User: The target is a YtxH domain-containing protein from Katanobacteria.

Target sequence: MNNNNNANKSLLSALFGAAIGAAAVYLSDRKNREKVKTKWEELKDQGSEKIEEIKDKVDKTKNKAEEELDEMKRGIAR

Starting minibinder: SLSSAERARISREIYNIIKMQFTLVIFREEPGVDDADVREAEALLRQAGEDPDEAARRFERVLRRRSPRLARFYRAL

In silico complex, binder last:
């Protein structure tokens, strides 16, 4: 409890770094960038709600970042 | 370990950071957006870990100044 401030700040930095990294890996693939751009263009043209596929990809990327964090916590604890 | 409430808050903050990154893919190519706009949005993303909710609000304002339609897309995510 007494020394949690520094550990919590270090853990939060690792969490947000993992999230940025996971999204960067996903978005480094041209096919994935084109999917995002295509859904945006469909929204503009049709005015319809096509957002759910992008929300799903954001959520999956979040889940992968959380998995990477759990792996990092195990590695750090060793 | 983290409490359930802390895990939920952090999960939401991670989601918000990732949706900023996804939206930036579009913003870079949006008509009427110049390099300074992109640099401003990128700076907010780089600093987001310090206060993710504030970063998300400011990011939306940057989007809205140039593309109200894209800002609505971002908010709906």
């Amino acid at each position: 409890m007494n020394n949690n401030n520094n550990a919590n700040k270090s853990l939060l930095s690792a969490l947000f770094g993992a999230a940025i990294g996971a999204a960067a890996v996903y978005l480094s693939d041209r096919k994935n960038r084109e999917k995002v751009k295509t859904k945006w263009e469909e929204l503009k043209d049709q005015g319809s709600e096509k957002i759910e596929e992008i929300k799903d990809k954001v959520d999956k990327t979040k889940n992968k970042a959380e998995e990477e964090l759990d792996e990092m916590k195990r590695g750090i604890a060793r | 370990s983290l409490s359930s409430a802390e895990r939920a808050r952090i999960s939401r903050e991670i989601y918000n950071i990732i949706k900023m990154q996804f939206t930036l893919v579009i913003f870079r190519e949006e008509p009427g957006v110049d390099d300074a706009d992109v640099r401003e949005a990128e700076a907010l993303l780089r600093q987001a870990g310090e206060d993710p909710d504030e970063a998300a609000r400011r990011f939306e304002r940057v989007l809205r100044r140039r593309s109200p339609r894209l800002a609505r897309f971002y908010r709906a995510l």

Advisor: All structures and effects on binding described here are computed predictions, not measurements.

User: Is the binder with I14S/E29A expected to keep, gain or lose binding?

Advisor: It is likely to lose binding, so the starting sequence remains the working design. Binder I14, in helix 1, lies against target L15, F16, A19 and K62, while E29 forms a salt bridge with target K37. The edits remove both hydrophobic bulk and a charge pair, and no reliable pose emerges. Either could be responsible.

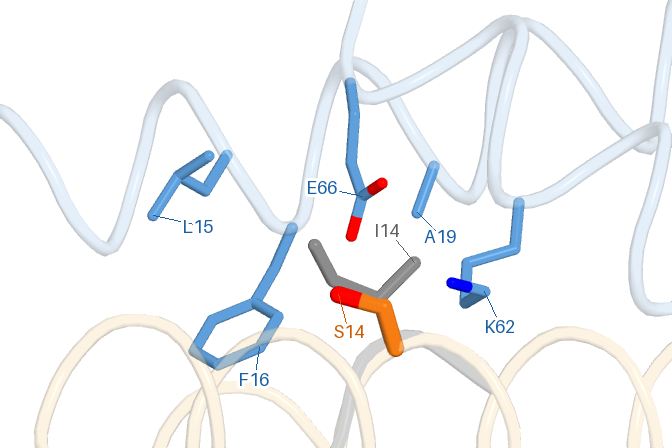
I14S laid onto the earlier pose near target L15, F16, A19 and K62, with the old side chain gray, the new one orange and target residues blue. These views use one predicted model apiece and draw its polar contacts as dashes; the text goes by what most predictions agree on, which may be fewer bonds.

User: Would dropping I18M/A76G mean missing a better binder?

Advisor: No, predicted binding declines. Binder I18 sits among target A19, A23, V58, T61 and K62, whereas A76 only grazes target I51 and K55. Flexible methionine may fill the first site less well, and glycine may loosen helix 4, but the model finds no dependable placement to show which matters.

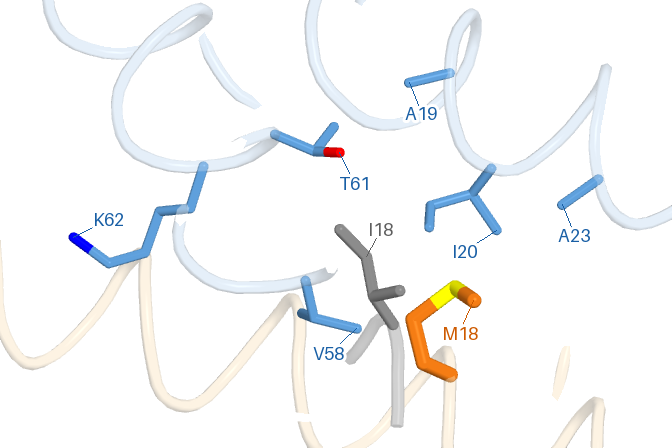
I18M with target A19, A23, V58, T61 and K62.

User: Is F22L/E30D a gain or a loss for binding?

Advisor: A loss, by the prediction. The ring of binder F22 reaches target Y26, L27, V36, K57 and V58, and loop residue E30 hydrogen-bonds to target W40. Both replacements are shorter and might fall short of these partners, though the resulting pose is too uncertain to tell.

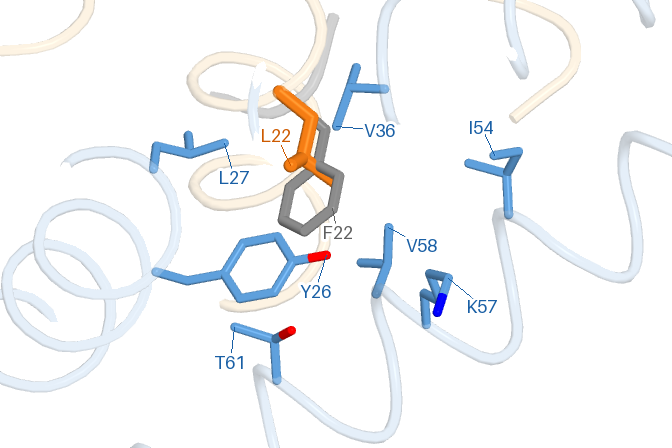
F22L with target Y26, L27, V36, K57 and V58.

User: Is I26V worse at binding than the working design?

Advisor: No, they are predicted to be comparable, and the edit is not carried forward. Binder I26 touches target V36 and W40. Valine retains only W40, while binder I17 picks up target I20. A slightly smaller hydrophobic side chain seems sufficient here.

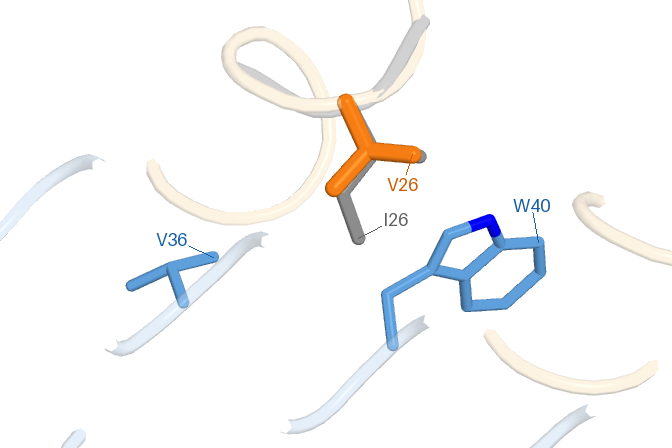
I26V with target V36 and W40.

User: Consider L77Q. Does it raise, lower or preserve binding?

Advisor: It lowers predicted binding. L77, the binder's last residue, rests against target I51, I54 and K55. With glutamine, the complex has no well-defined arrangement, plausibly because a polar amide is a poor cover for those isoleucines.

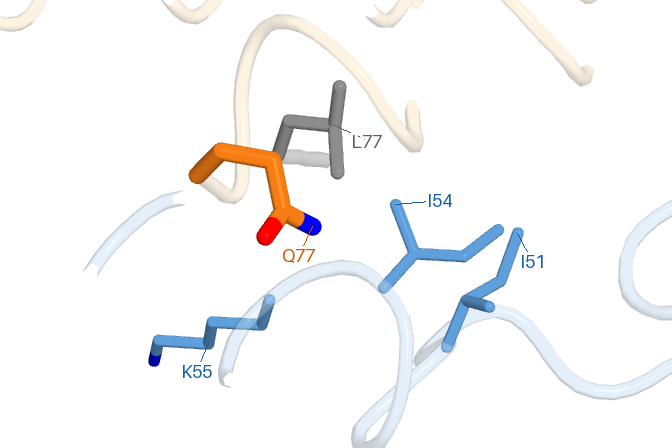
L77Q with target I51, I54 and K55.

User: Should I expect E13S/G49R to keep, gain or lose binding?

Advisor: A large gain is predicted, and this becomes the working design. Binder E13 lay against target F16, which G49 in helix 2 hardly reached. Now R49 lies against F16, and binder S13 meets target L15.

Nearby, binder A48 gains target F16, L45 gains I20, and I17 gains A19. Binder I10 loses target L12, I14 loses F16, and Q21 gives up its hydrogen bond to the I20 backbone. Arginine's long side chain may help helix 2 cover this hydrophobic stretch, with serine leaving room, but neither edit can be credited alone.

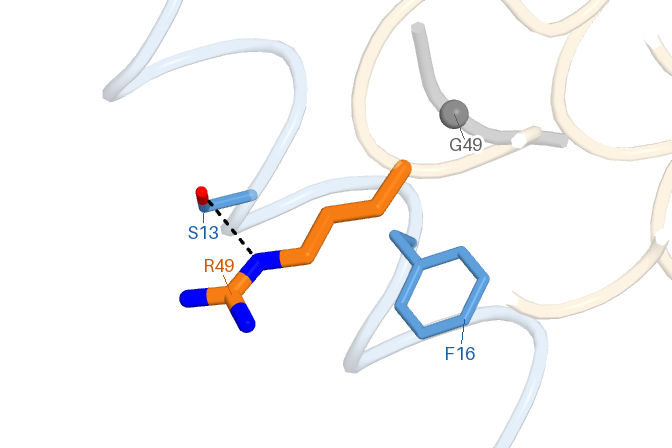
G49R with target S13 and F16.

User: If I skip A76P, do I miss a better binder?

Advisor: No, binding is expected to decline. In the working design, the backbone of binder A76 hydrogen-bonds to target K55. Proline holds no lasting contact, and the pose shifts: binder S11 and Y15 lose target K62, while S13 and I14 move onto target F16. Proline probably distorts the end of helix 4.

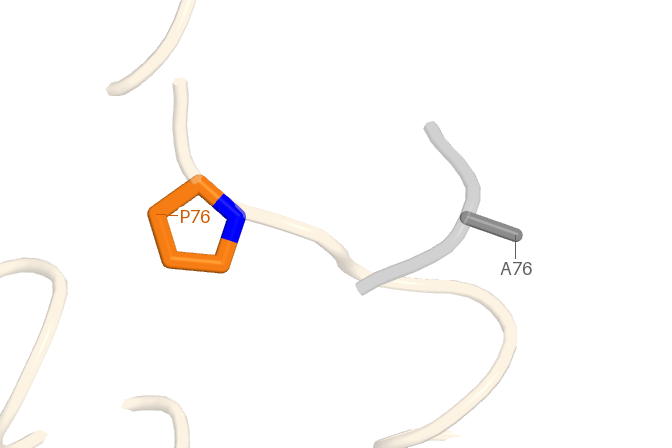
A76P with the old binder laid onto the new pose, and no target residue close enough to draw.

User: Would you call V25Y/A76F a gain or a loss?

Advisor: A large predicted loss. Binder V25 fits among target L27, R33 and K37, and A76 contacts target K55 through its backbone. Aromatic rings could crowd either site, but without a trustworthy pose the cause stays open.

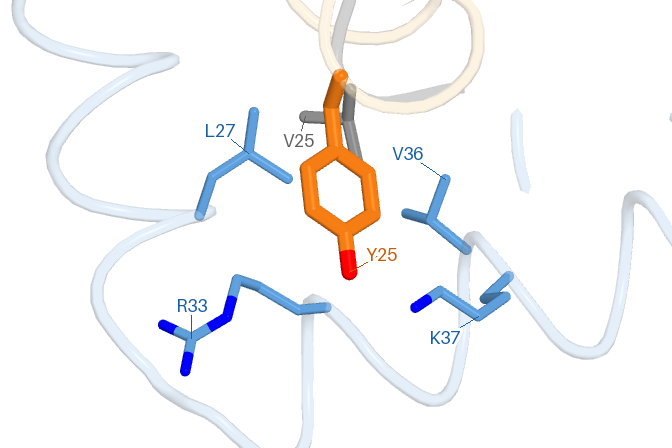
V25Y with target L27, R33, V36 and K37.

User: Does V25W bind worse than the working design?

Advisor: Yes, far worse in the prediction. Tryptophan still touches target R33 and K37 and adds V36, but loses L27. Binder E29 also stops resting against target K37, despite new contacts elsewhere, from binder I17 to target I20 and F22 to A23. Together with the tyrosine design, this suggests that position 25 suits a compact side chain.

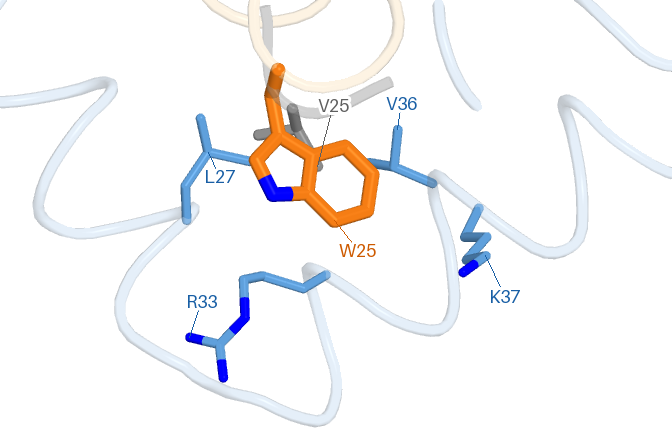
V25W with target L27, R33, V36 and K37.

User: What does I18F/E30W do to binding: raise, lower or preserve it?

Advisor: It lowers it sharply in the model, which cannot place the binder with confidence. Phenylalanine may be too bulky for binder I18's site between target A19, A23, V58, T61 and K62. Tryptophan removes the carboxylate that E30 offers target W40. Their effects cannot be separated.

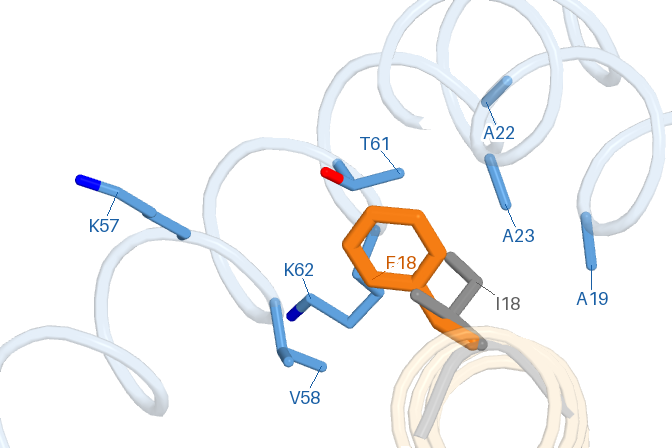
I18F laid onto the earlier pose near target A19, A23, V58, T61 and K62.

User: Is I26P/R49G likely to keep, gain or lose binding?

Advisor: It is likely to lose a great deal, and no credible pose is found. Proline may kink helix 1 where binder I26 meets target V36 and W40, while glycine removes the arginine covering target F16. Since they come together, this does not isolate R49's contribution.

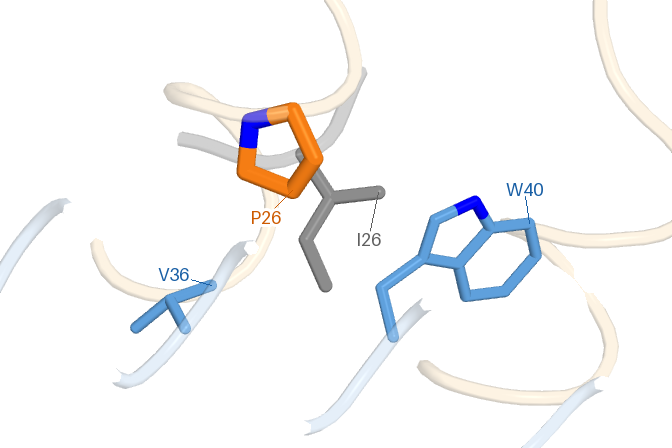
I26P with target V36 and W40.

User: Would leaving out Q21A cost me a better binder?

Advisor: No, it is predicted to bind about the same, and the working design keeps Q21. That glutamine lies against target I20 and A23. Alanine merely brushes target A23 and L27, while binder I17 takes up contact with I20, which may compensate.

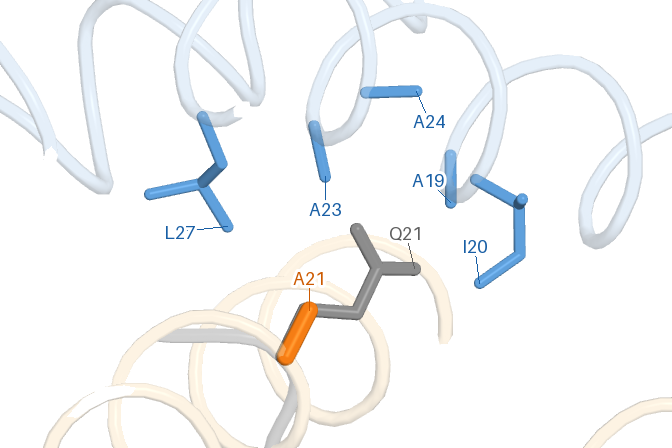
Q21A with target A19, I20, A23 and L27.

User: Does I17M come out as a gain or a loss?

Advisor: As a large computed loss. Binder I17 touches target F16 and A19, whereas methionine touches F16 and I20. In helix 2, binder L45 loses target I20 and A48 loses F16, while binder S13 and I14 gain F16 and I10 regains L12. The longer side chain may undo part of the arrangement that arrived with E13S/G49R.

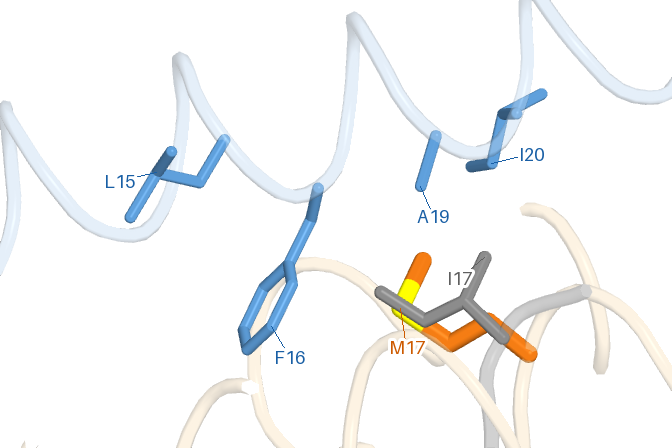
I17M with target F16, A19 and I20.

User: Is Y15K a worse binder than the working design?

Advisor: No, it is predicted to be better, and it becomes the working design. Binder Y15 lies against target V58 and K62. Lysine keeps both, presumably through its hydrocarbon stem, and adds a salt bridge with target D59. That pairing seems to outweigh the lost contacts of binder I10 with target L15, I18 with A23, and the A76 backbone with K55.

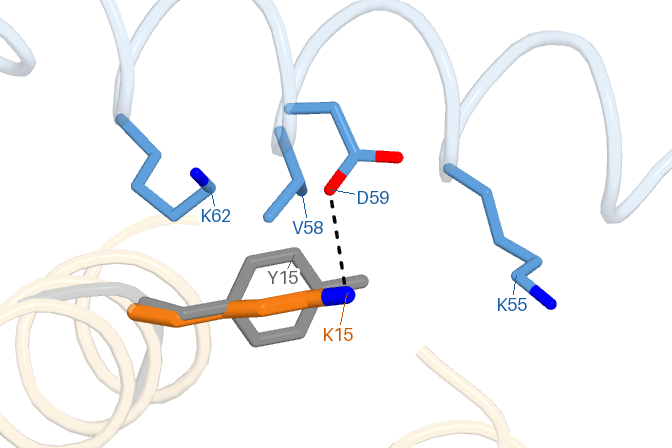
Y15K with target V58, D59 and K62.

User: Take S11D/L70F. Is binding raised, lowered or preserved?

Advisor: Lowered, according to the prediction. Binder S11 hydrogen-bonds to target K62 and E66. Aspartate forms a salt bridge with K62 but brings a negative charge close to E66. In helix 4, F70 touches target W40 just as L70 did. Repulsion is a plausible cause, though the larger ring could also contribute.

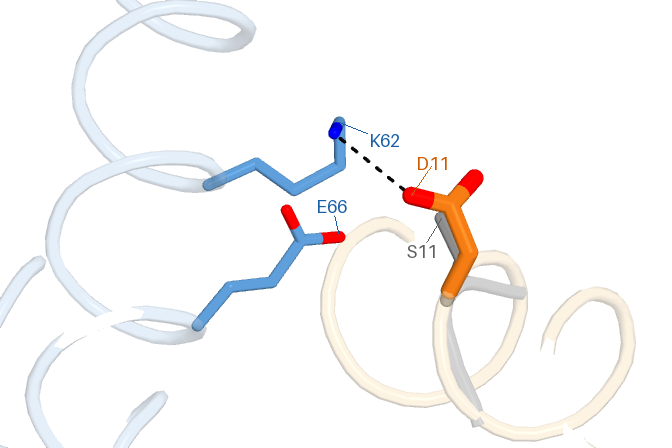
S11D with target K62 and E66.

User: Do you expect F22L/F73L to keep, gain or lose binding?

Advisor: It is likely to lose heavily. Binder F22 spans target Y26, L27, V36, K57 and V58, and F73 in helix 4 spans target W40, L43, I51 and I54. With leucines, the model settles on no convincing pose. The smaller side chains may underfill these broad sites, although neither edit appears alone.

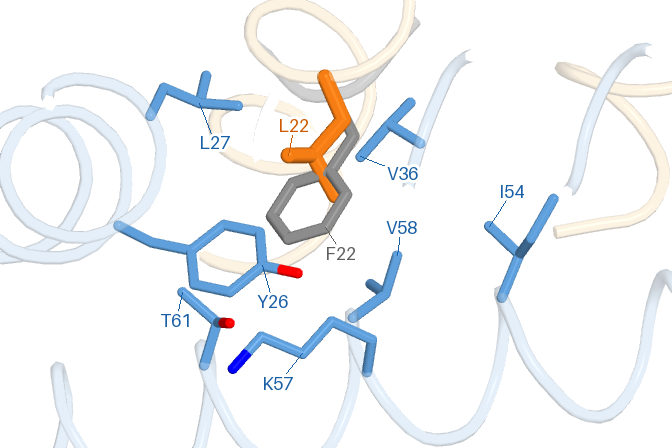
F22L with target Y26, L27, V36, K57 and V58.

User: Which design is best overall, and what does this target want from a binder?

Advisor: The best carries E13S/Y15K/G49R. It has a confidently modelled interface and is predicted to bind far better than the start.

Final sequence: SLSSAERARISRSIKNIIKMQFTLVIFREEPGVDDADVREAEALLRQAREDPDEAARRFERVLRRRSPRLARFYRAL

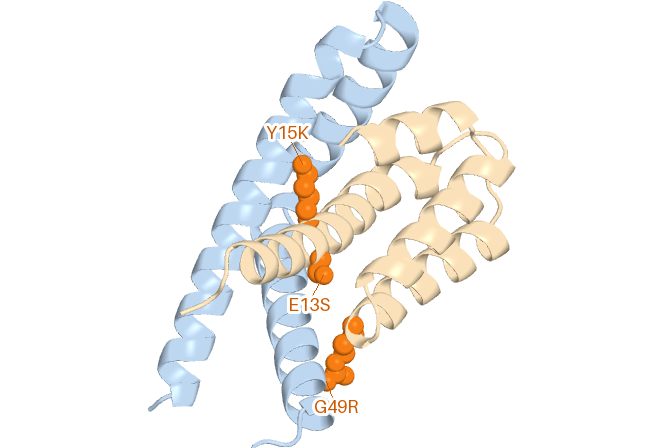
The final complex, with the target pale blue, the binder pale orange and side chains that differ from the start as orange spheres.

The predictions favor a hydrophobic face on binder helix 1, with isoleucines at 14, 17 and 18, aromatic F22, compact V25, and isoleucine or valine at 26. Toward the binder's C-terminus, L70, F73 and L77 cover the target patch around W40, I51 and I54. They also favor binder S13 together with R49, which in the final model lies against target F16 and hydrogen-bonds to target S13.

Around this core, the favored design matches the target's polar groups: binder K15 with target D59, E29 with K37, E30 with W40, and neutral S11 with K62 and E66. Binder position 21 tolerates alanine.

Single edits argue against methionine at binder position 17, tryptophan at 25, proline at 76 and glutamine at 77. Paired edits suggest, less firmly, avoiding a negative charge at 11, a small polar residue at 14, substitutes for I18, proline at 26, and smaller side chains at 22 and 73.